Designing a minibinder against a DUF1795 domain-containing protein

This site posed a problem of mixed chemistry. On the target, a DUF1795 domain-containing protein from Micromonosporaceae, a largely nonpolar helix lay beside strands bearing both acidic and basic side chains, and a binder had to suit both surfaces at once. All structures and binding outcomes here were predicted by computer, not measured.

Target sequence: MCKRTDLRPLAELSLTVARTDPKPPLGQPGAACLFEMRTKDGHEANLRVEAATPASEQEARLLYRATAQVTVMTPAGVITGVGDEAEAYTRRSEPGFKYAEYMVRARTGNLVMKVWLAVGGASYAATETLAPKALTLLKATQAAVPTV

Starting binder, 76 residues: MNLEEIKEFLEEVVEELKKNPPDDEEVKELKKLIKIVVAIRDSDPDHPLDIIDEIQELLKELMLIIMRVEEKKKKN

Computed backbone of the complex, before any changes:
């Protein structure tokens, strides 16, 4: 996942990758990458791209639902036209700087995708800035994953 | 108990439940554990963000184990 993720959708954010962590999804076949990044001003930014491929669509539906049960993020709406089902989530926090998070999750058959994009700064990054980038990354990554 | 210790504990619980699926009483206790860990995770504003992501993945796995047990009971 770390080598196959195209970061060009993030170019206007001027993010520099400091570390990558190719940790796969727990308990599922698949791949993931955590990109630890810095903004131009030295604030923390993070991207996690995840693809999980449970053995069946039923298992994928359970995995998709399970994530919603344990997230701290606020539901930000259903997304139509992306996979069989997709939802967005947001969060804003202040761990010593303004931290804006956007997550999109999608299920297509037995494929469950997640893109989590978080950007730190002196002010909260706008959802209108983060959302299109996260969606572009999710769609690009979904197209690269083999289907059953 | 700090977040790193919580992570290590959850790792042990997940590994055990993969070998020995929970019974109905254990499902009730796991749901309580999930609520407690969510509350602790959400109460620390200065925690390392990577450890939070790891804890969230472990909670997801626990919830999935619970849901599998509950789905089997509905079919019986």
């Amino acid at each position: 996942m770390c080598k196959r993720t195209d970061l060009r959708p993030l170019a206007e954010l001027s993010l520099t990758v400091a570390r990558t962590d190719p940790k796969p999804p727990l308990g599922q076949p698949g791949a993931a990458c955590l990109f630890e990044m810095r903004t131009k001003d030295g604030h923390e930014a993070n991207l996690r791209v995840e693809a999980a491929t449970p053995a069946s669509e039923q298992e994928a539906r359970l995995l998709y639902r399970a994530t919603a049960q344990v997230t701290v993020m606020t539901p930000a709406g259903v997304i139509t036209g992306v996979g069989d089902e997709a939802e967005a989530y947001t969060r804003r926090s202040e761990p010593g700087f303004k931290y804006a998070e956007y997550m999109v999750r999608a299920r297509t058959g037995n494929l469950v995708m997640k893109v989590w994009l978080a950007v730190g700064g002196a002010s909260y990054a706008a959802t209108e800035t983060l959302a299109p980038k996260a969606l572009t990354l999710l769609k690009a990554t979904q197209a690269a994953v083999p289907t059953v | 108990m700090n977040l790193e210790e919580i992570k290590e504990f959850l790792e042990e619980v997940v590994e055990e439940l993969k070998k020995n699926p929970p019974d109905d009483e254990e499902v009730k206790e796991l749901k309580k554990l999930i609520k407690i860990v969510v509350a602790i995770r959400d109460s620390d504003p200065d925690h390392p963000l990577d450890i939070i992501d790891e804890i969230q993945e472990l909670l997801k796995e626990l919830m999935l184990i619970i849901m599998r047990v509950e789905e089997k009971k509905k079919k019986n």

The binder faced the target mainly with its third helix, helped by its second. Swaps always refer to binder residues. Each design was built on and compared with the reference, the best design up to that point.

M63W+L64F ranked about the same as the start. On the third helix, tryptophan covered the same target residues as methionine (A66, Q69 and V70), while phenylalanine added the target's E59 to leucine's contacts with L62 and L63. The extra bulk brought no net gain and was not kept.

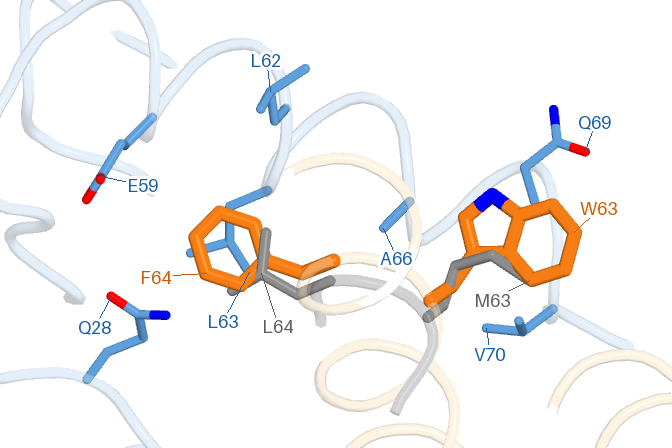
M63W+L64F near target L62, L63, A66 and V70, with old side chains gray, new ones orange and target residues blue. Only one of the repeated predictions is pictured each time, with dashes for its possible hydrogen bonds; the discussion ignores those that don't recur across predictions.

With E57Y+E71D, computed binding went down, and the pose was too uncertain to read. Binder E57, midway along the third helix, had formed a salt bridge with target K114, while E71 had only grazed the target. Losing that bridge was a plausible cause, though neither swap was tested alone.

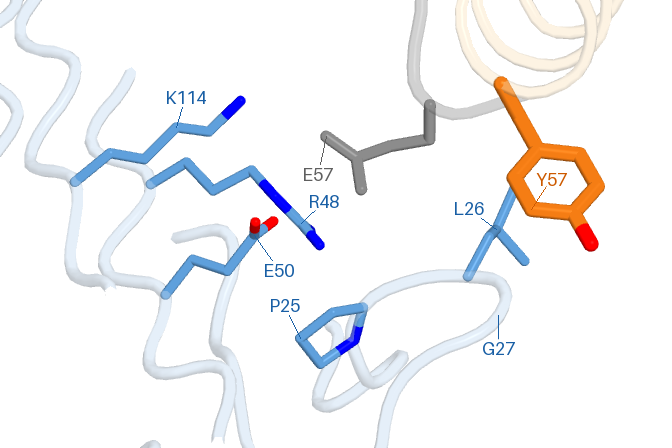
E57Y near target L26, R48, E50 and K114.

M67A ranked worse and gave no reliable pose. The methionine had lain against R65 and A66 on the target helix, and alanine was probably too small to cover them.

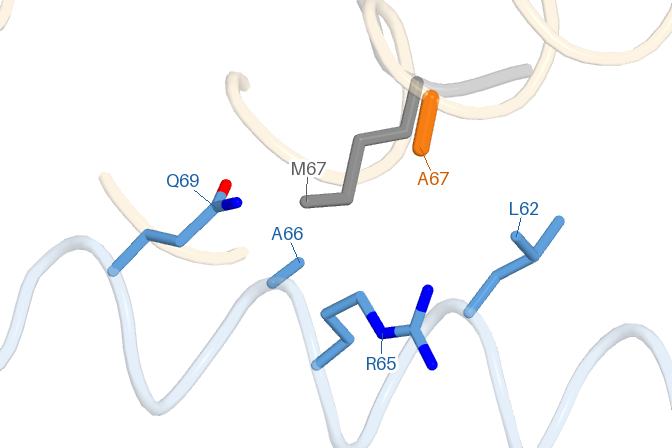
M67A near target R65 and A66.

L49V+M67F was expected to be a far stronger binder and became the reference. Phenylalanine spread along the target helix, adding L62 and Q69 to R65 and A66. Valine, at the start of the binder's third helix, met target E36, N46 and W116, whereas leucine had met Y99. Binder H47 took up Y99 and hydrogen-bonded to target E44. Improved packing at either end could have explained the gain.

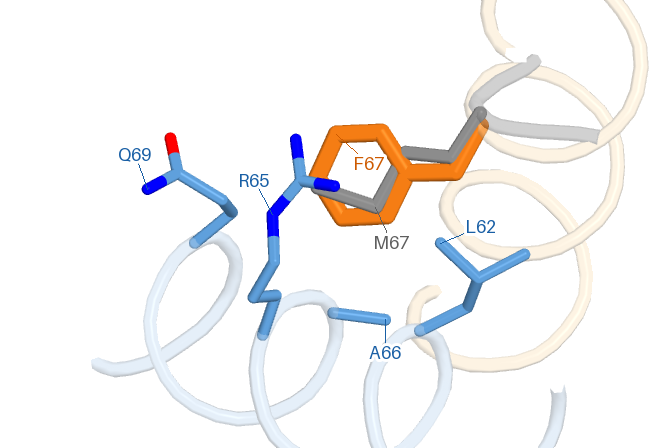
M67F near target L62, R65, A66 and Q69.

M63Y left computed binding essentially unchanged. Tyrosine kept methionine's contacts and added a hydrogen bond to target Q69, but an exposed bond competes with water and may be worth little. Methionine stayed.

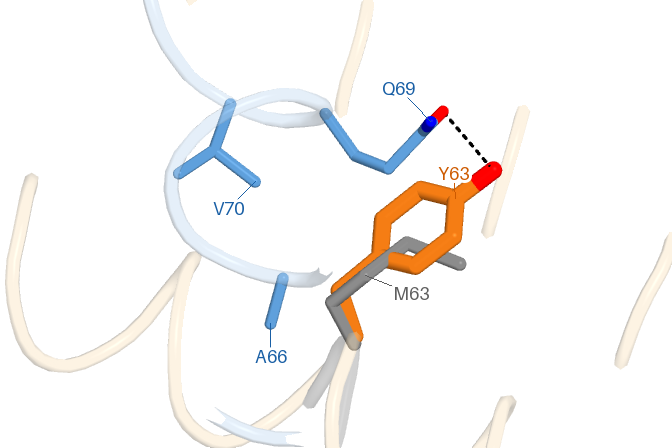
M63Y near target A66, Q69 and V70.

Computed binding fell sharply with V49N+R68M, which could not be placed with confidence. Asparagine put a polar amide where valine had packed against target W116, and methionine could not keep arginine's salt bridge to target E59. This design alone could not separate the two.

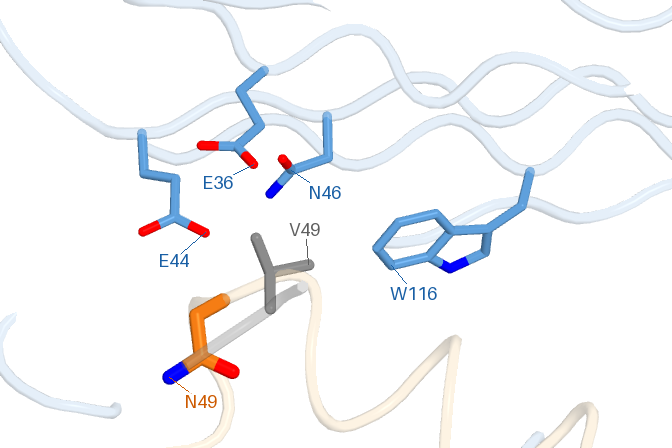
V49N near target E36, N46 and W116.

R68G+E71D ranked far worse, also without a trustworthy pose. Glycine removed the bridge to target E59 and tends to destabilize helices. In the reference, binder E71 hydrogen-bonded to target Q58, packed against L62 and paired with R65, which the shorter aspartate may have struggled to reach.

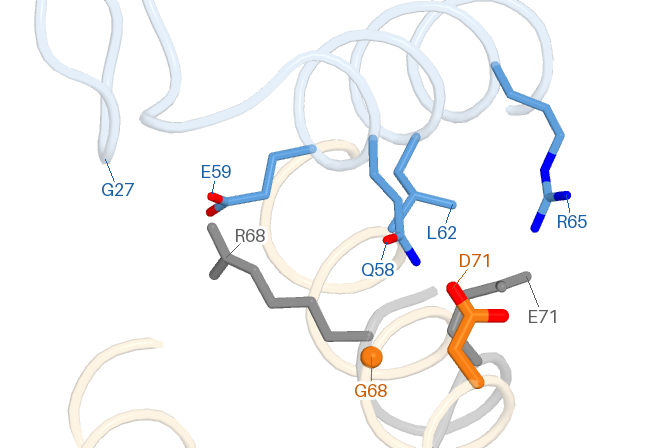
R68G+E71D near target Q58, E59, L62 and R65.

E71Q was expected to be a weaker binder. Glutamine preserved the contacts with target Q58 and L62 but lost the salt bridge to R65. Since the two side chains are nearly the same shape, the negative charge seemed to matter.

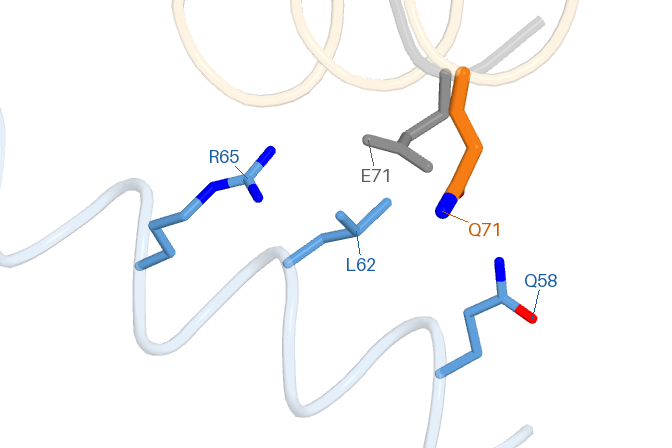
E71Q near target Q58, L62 and R65.

With K60E, computed binding went up greatly, and this design became the reference. Lysine, in the middle of the third helix, had paired with target E50. Glutamate instead formed salt bridges with target R105 and K114 and hydrogen-bonded to T67. The basic pair apparently outweighed repulsion from E50, so the original salt bridge had been a poor guide to the charge this pocket preferred.

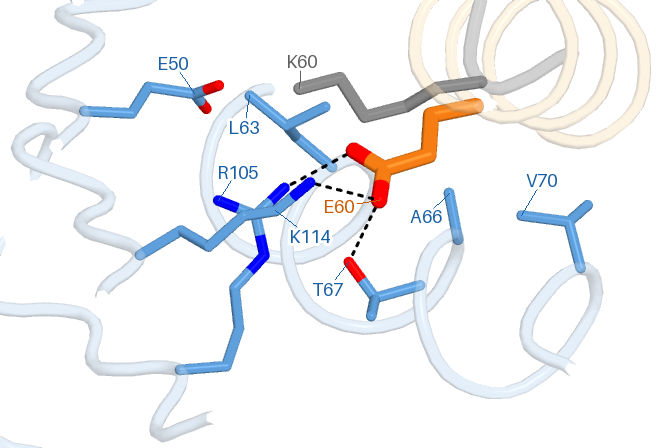
K60E near target E50, T67, R105 and K114.

H47I ranked worse. From the loop before the third helix, histidine had hydrogen-bonded to target E44 and rested against P95 and Y99. Isoleucine made no lasting contact, suggesting that greasiness could not replace a flat, polar ring.

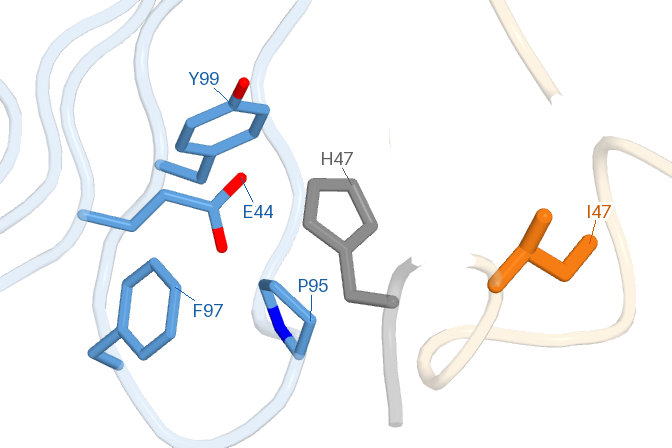
H47I near target E44, P95 and Y99.

D44S made no real difference to computed binding and was not adopted. Neither side chain at this loop position touched the target consistently, and contact changes elsewhere had no net effect.

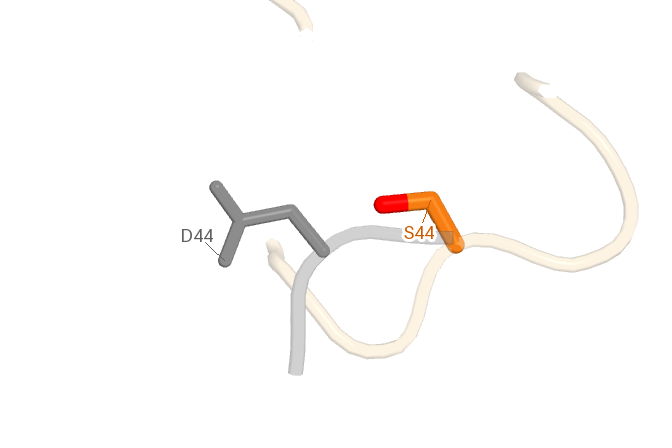
D44S, with the old binder laid onto the new pose and no target residue close enough to draw.

D53E was expected to be a far weaker binder. Aspartate, early in the third helix, had packed against target L34 and formed a salt bridge with R48. Glutamate still touched R48 but left L34, reached W116 and paired with K114 instead. It may have competed there with binder E57 and E60. The charge was unchanged, so length appeared critical.

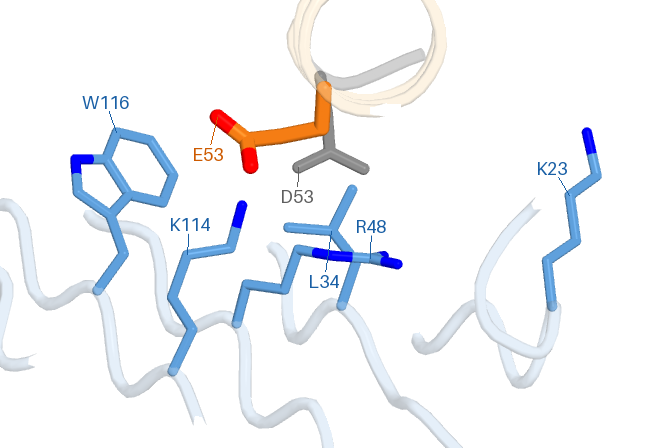
D53E near target L34, R48, K114 and W116.

E60G+L64S ranked far worse. Glycine gave up the bridges to target R105 and K114 and the hydrogen bond to T67, while serine scarcely reached target L62 and L63, where leucine had packed. Both swaps thinned the center of the interface, and glycine may also have loosened the helix.

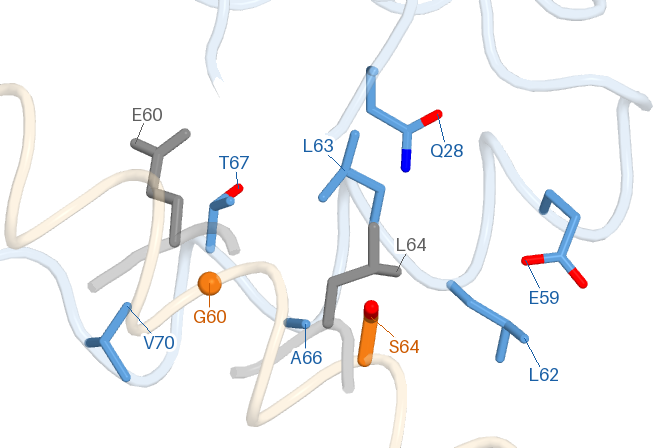
E60G+L64S near target L62, L63, T67 and V70.

Computed binding went up with D42A+L64Q, which became the reference. Glutamine retained leucine's packing against target L62 and L63 and added hydrogen bonds to Q28 and to the side chain and backbone of E59. On the binder's second helix, alanine traded aspartate's salt bridge with target R91 for a backbone hydrogen bond to it and packing against V72. Either swap could have supplied the gain.

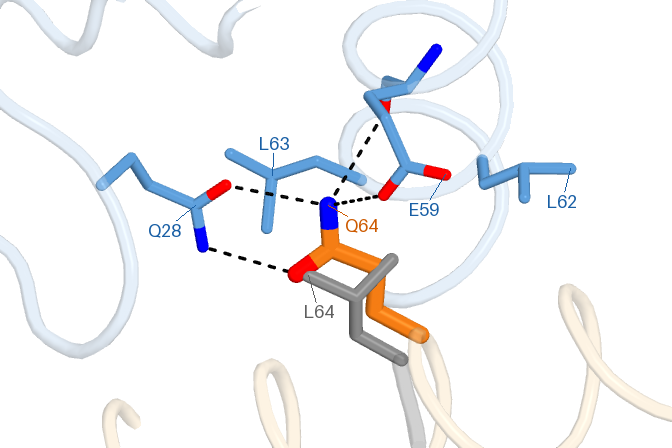
L64Q near target Q28, E59, L62 and L63.

V38I+E60H ranked far worse, and its pose was uncertain. Histidine offered no negative charge to target R105 and K114, a likely cause, although isoleucine on the second helix might also have crowded target V70, which valine had touched.

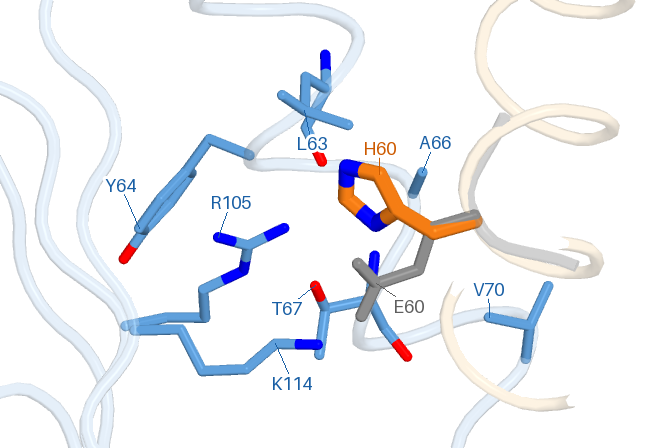
E60H near target T67, R105 and K114, with the variant laid onto the earlier design's pose.

E57D+Q64F was expected to be a weaker binder. The shorter aspartate hydrogen-bonded to the backbone of target L26 but lost glutamate's bridges to R48 and K114, while remaining near acidic E50. Phenylalanine packed against the same residues as glutamine without its hydrogen bonds. Either loss could have accounted for the decline.

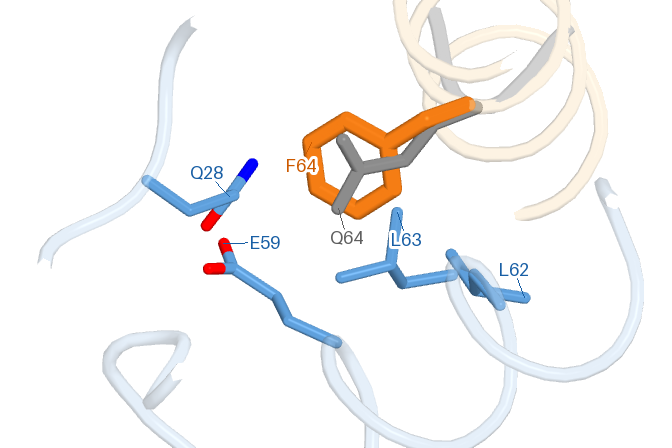
Q64F near target Q28, E59, L62 and L63.

M63Y, tried on the newer reference, ranked worse. Tyrosine again covered target A66, Q69 and V70, now without the hydrogen bond. Elsewhere, binder E57 lost its bridge to target K114, hinting that the ring had shifted the helix. A swap tolerated in one background thus carried a cost in another.

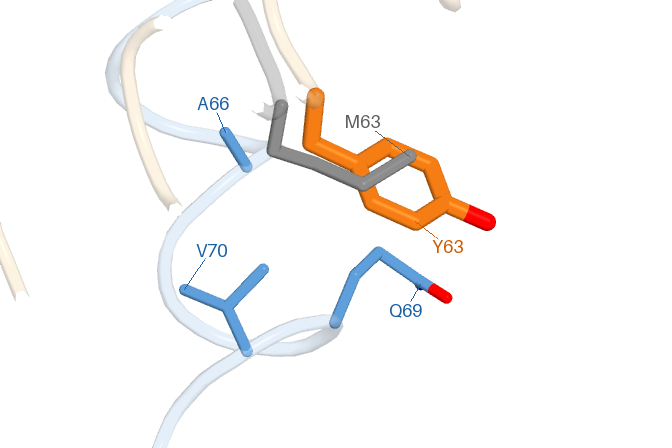
M63Y near target A66, Q69 and V70.

Computed binding dropped steeply with E60A+F67L. Alanine lost the bridges to target R105 and K114, and leucine covered R65 and A66 but not L62 or Q69. The pair undid the contacts gained with both E60 and F67, so the cost could not be assigned to one.

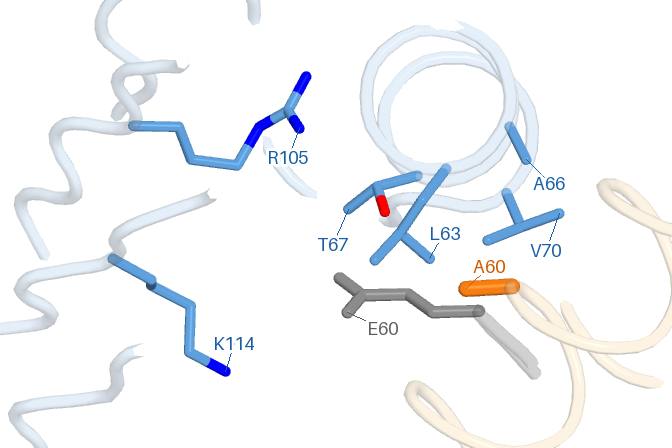
E60A near target T67, R105 and K114.

E61Y+R68M ranked level with the reference and was not kept. Tyrosine extended glutamate's contact with the target loop from L26 to G27, and methionine replaced the salt bridge to target E59 with packing against E59 and L62. Unless tyrosine masked a loss, that bridge was dispensable, pointing to V49N as the likelier problem in V49N+R68M.

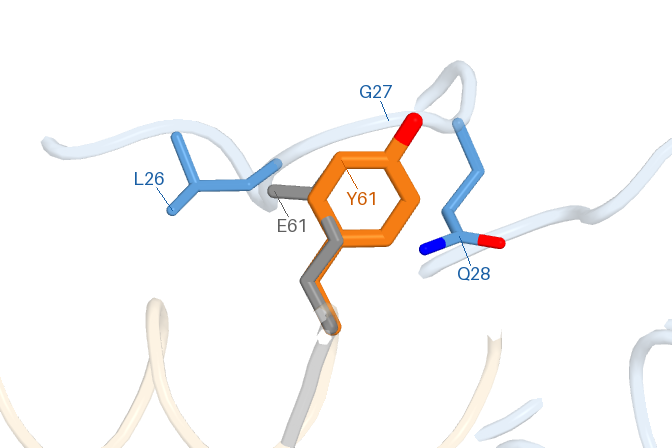
E61Y near target L26, G27 and Q28.

The best design overall carried D42A+L49V+K60E+L64Q+M67F. It ranked far better than the start, and its interface was predicted with confidence.

Final binder: MNLEEIKEFLEEVVEELKKNPPDDEEVKELKKLIKIVVAIRASDPDHPVDIIDEIQELLEELMQIIFRVEEKKKKN

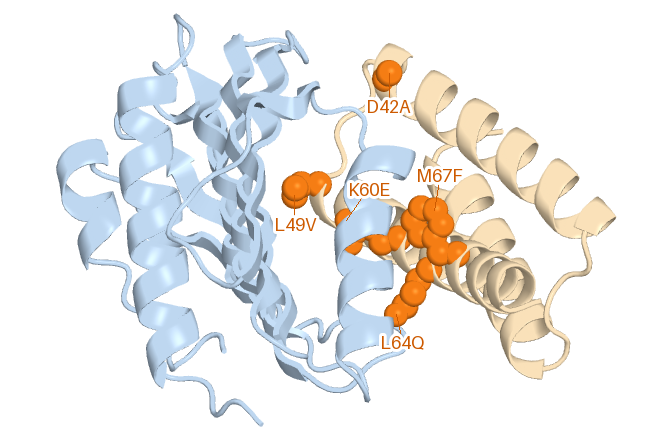
The final complex, with the target pale blue, the binder pale orange and side chains that differ from the start as orange spheres.

The predictions favored acidic side chains of the right length facing the target's basic residues: glutamate at binder position 60 for R105 and K114, aspartate at 53 for R48, and glutamate at 71 for R65. Glutamate at 57, reaching target R48 and K114, also seemed preferred, though it was changed only in paired swaps.

Along the target helix, they favored a large side chain at binder position 67, with phenylalanine in the best design, and gave no reason to replace methionine at 63. Histidine at 47 suited the target's E44, P95 and Y99. Paired swaps also supported valine at 49 against target W116, alanine at 42 against V72, and glutamine at 64, which could both pack and hydrogen-bond. Binder positions 44, 61 and 68 looked more tolerant.

The changes to avoid, by these predictions, were a basic or neutral residue at 60, a longer acid at 53, loss of charge at 71, isoleucine at 47, and very small side chains where the third helix met the target.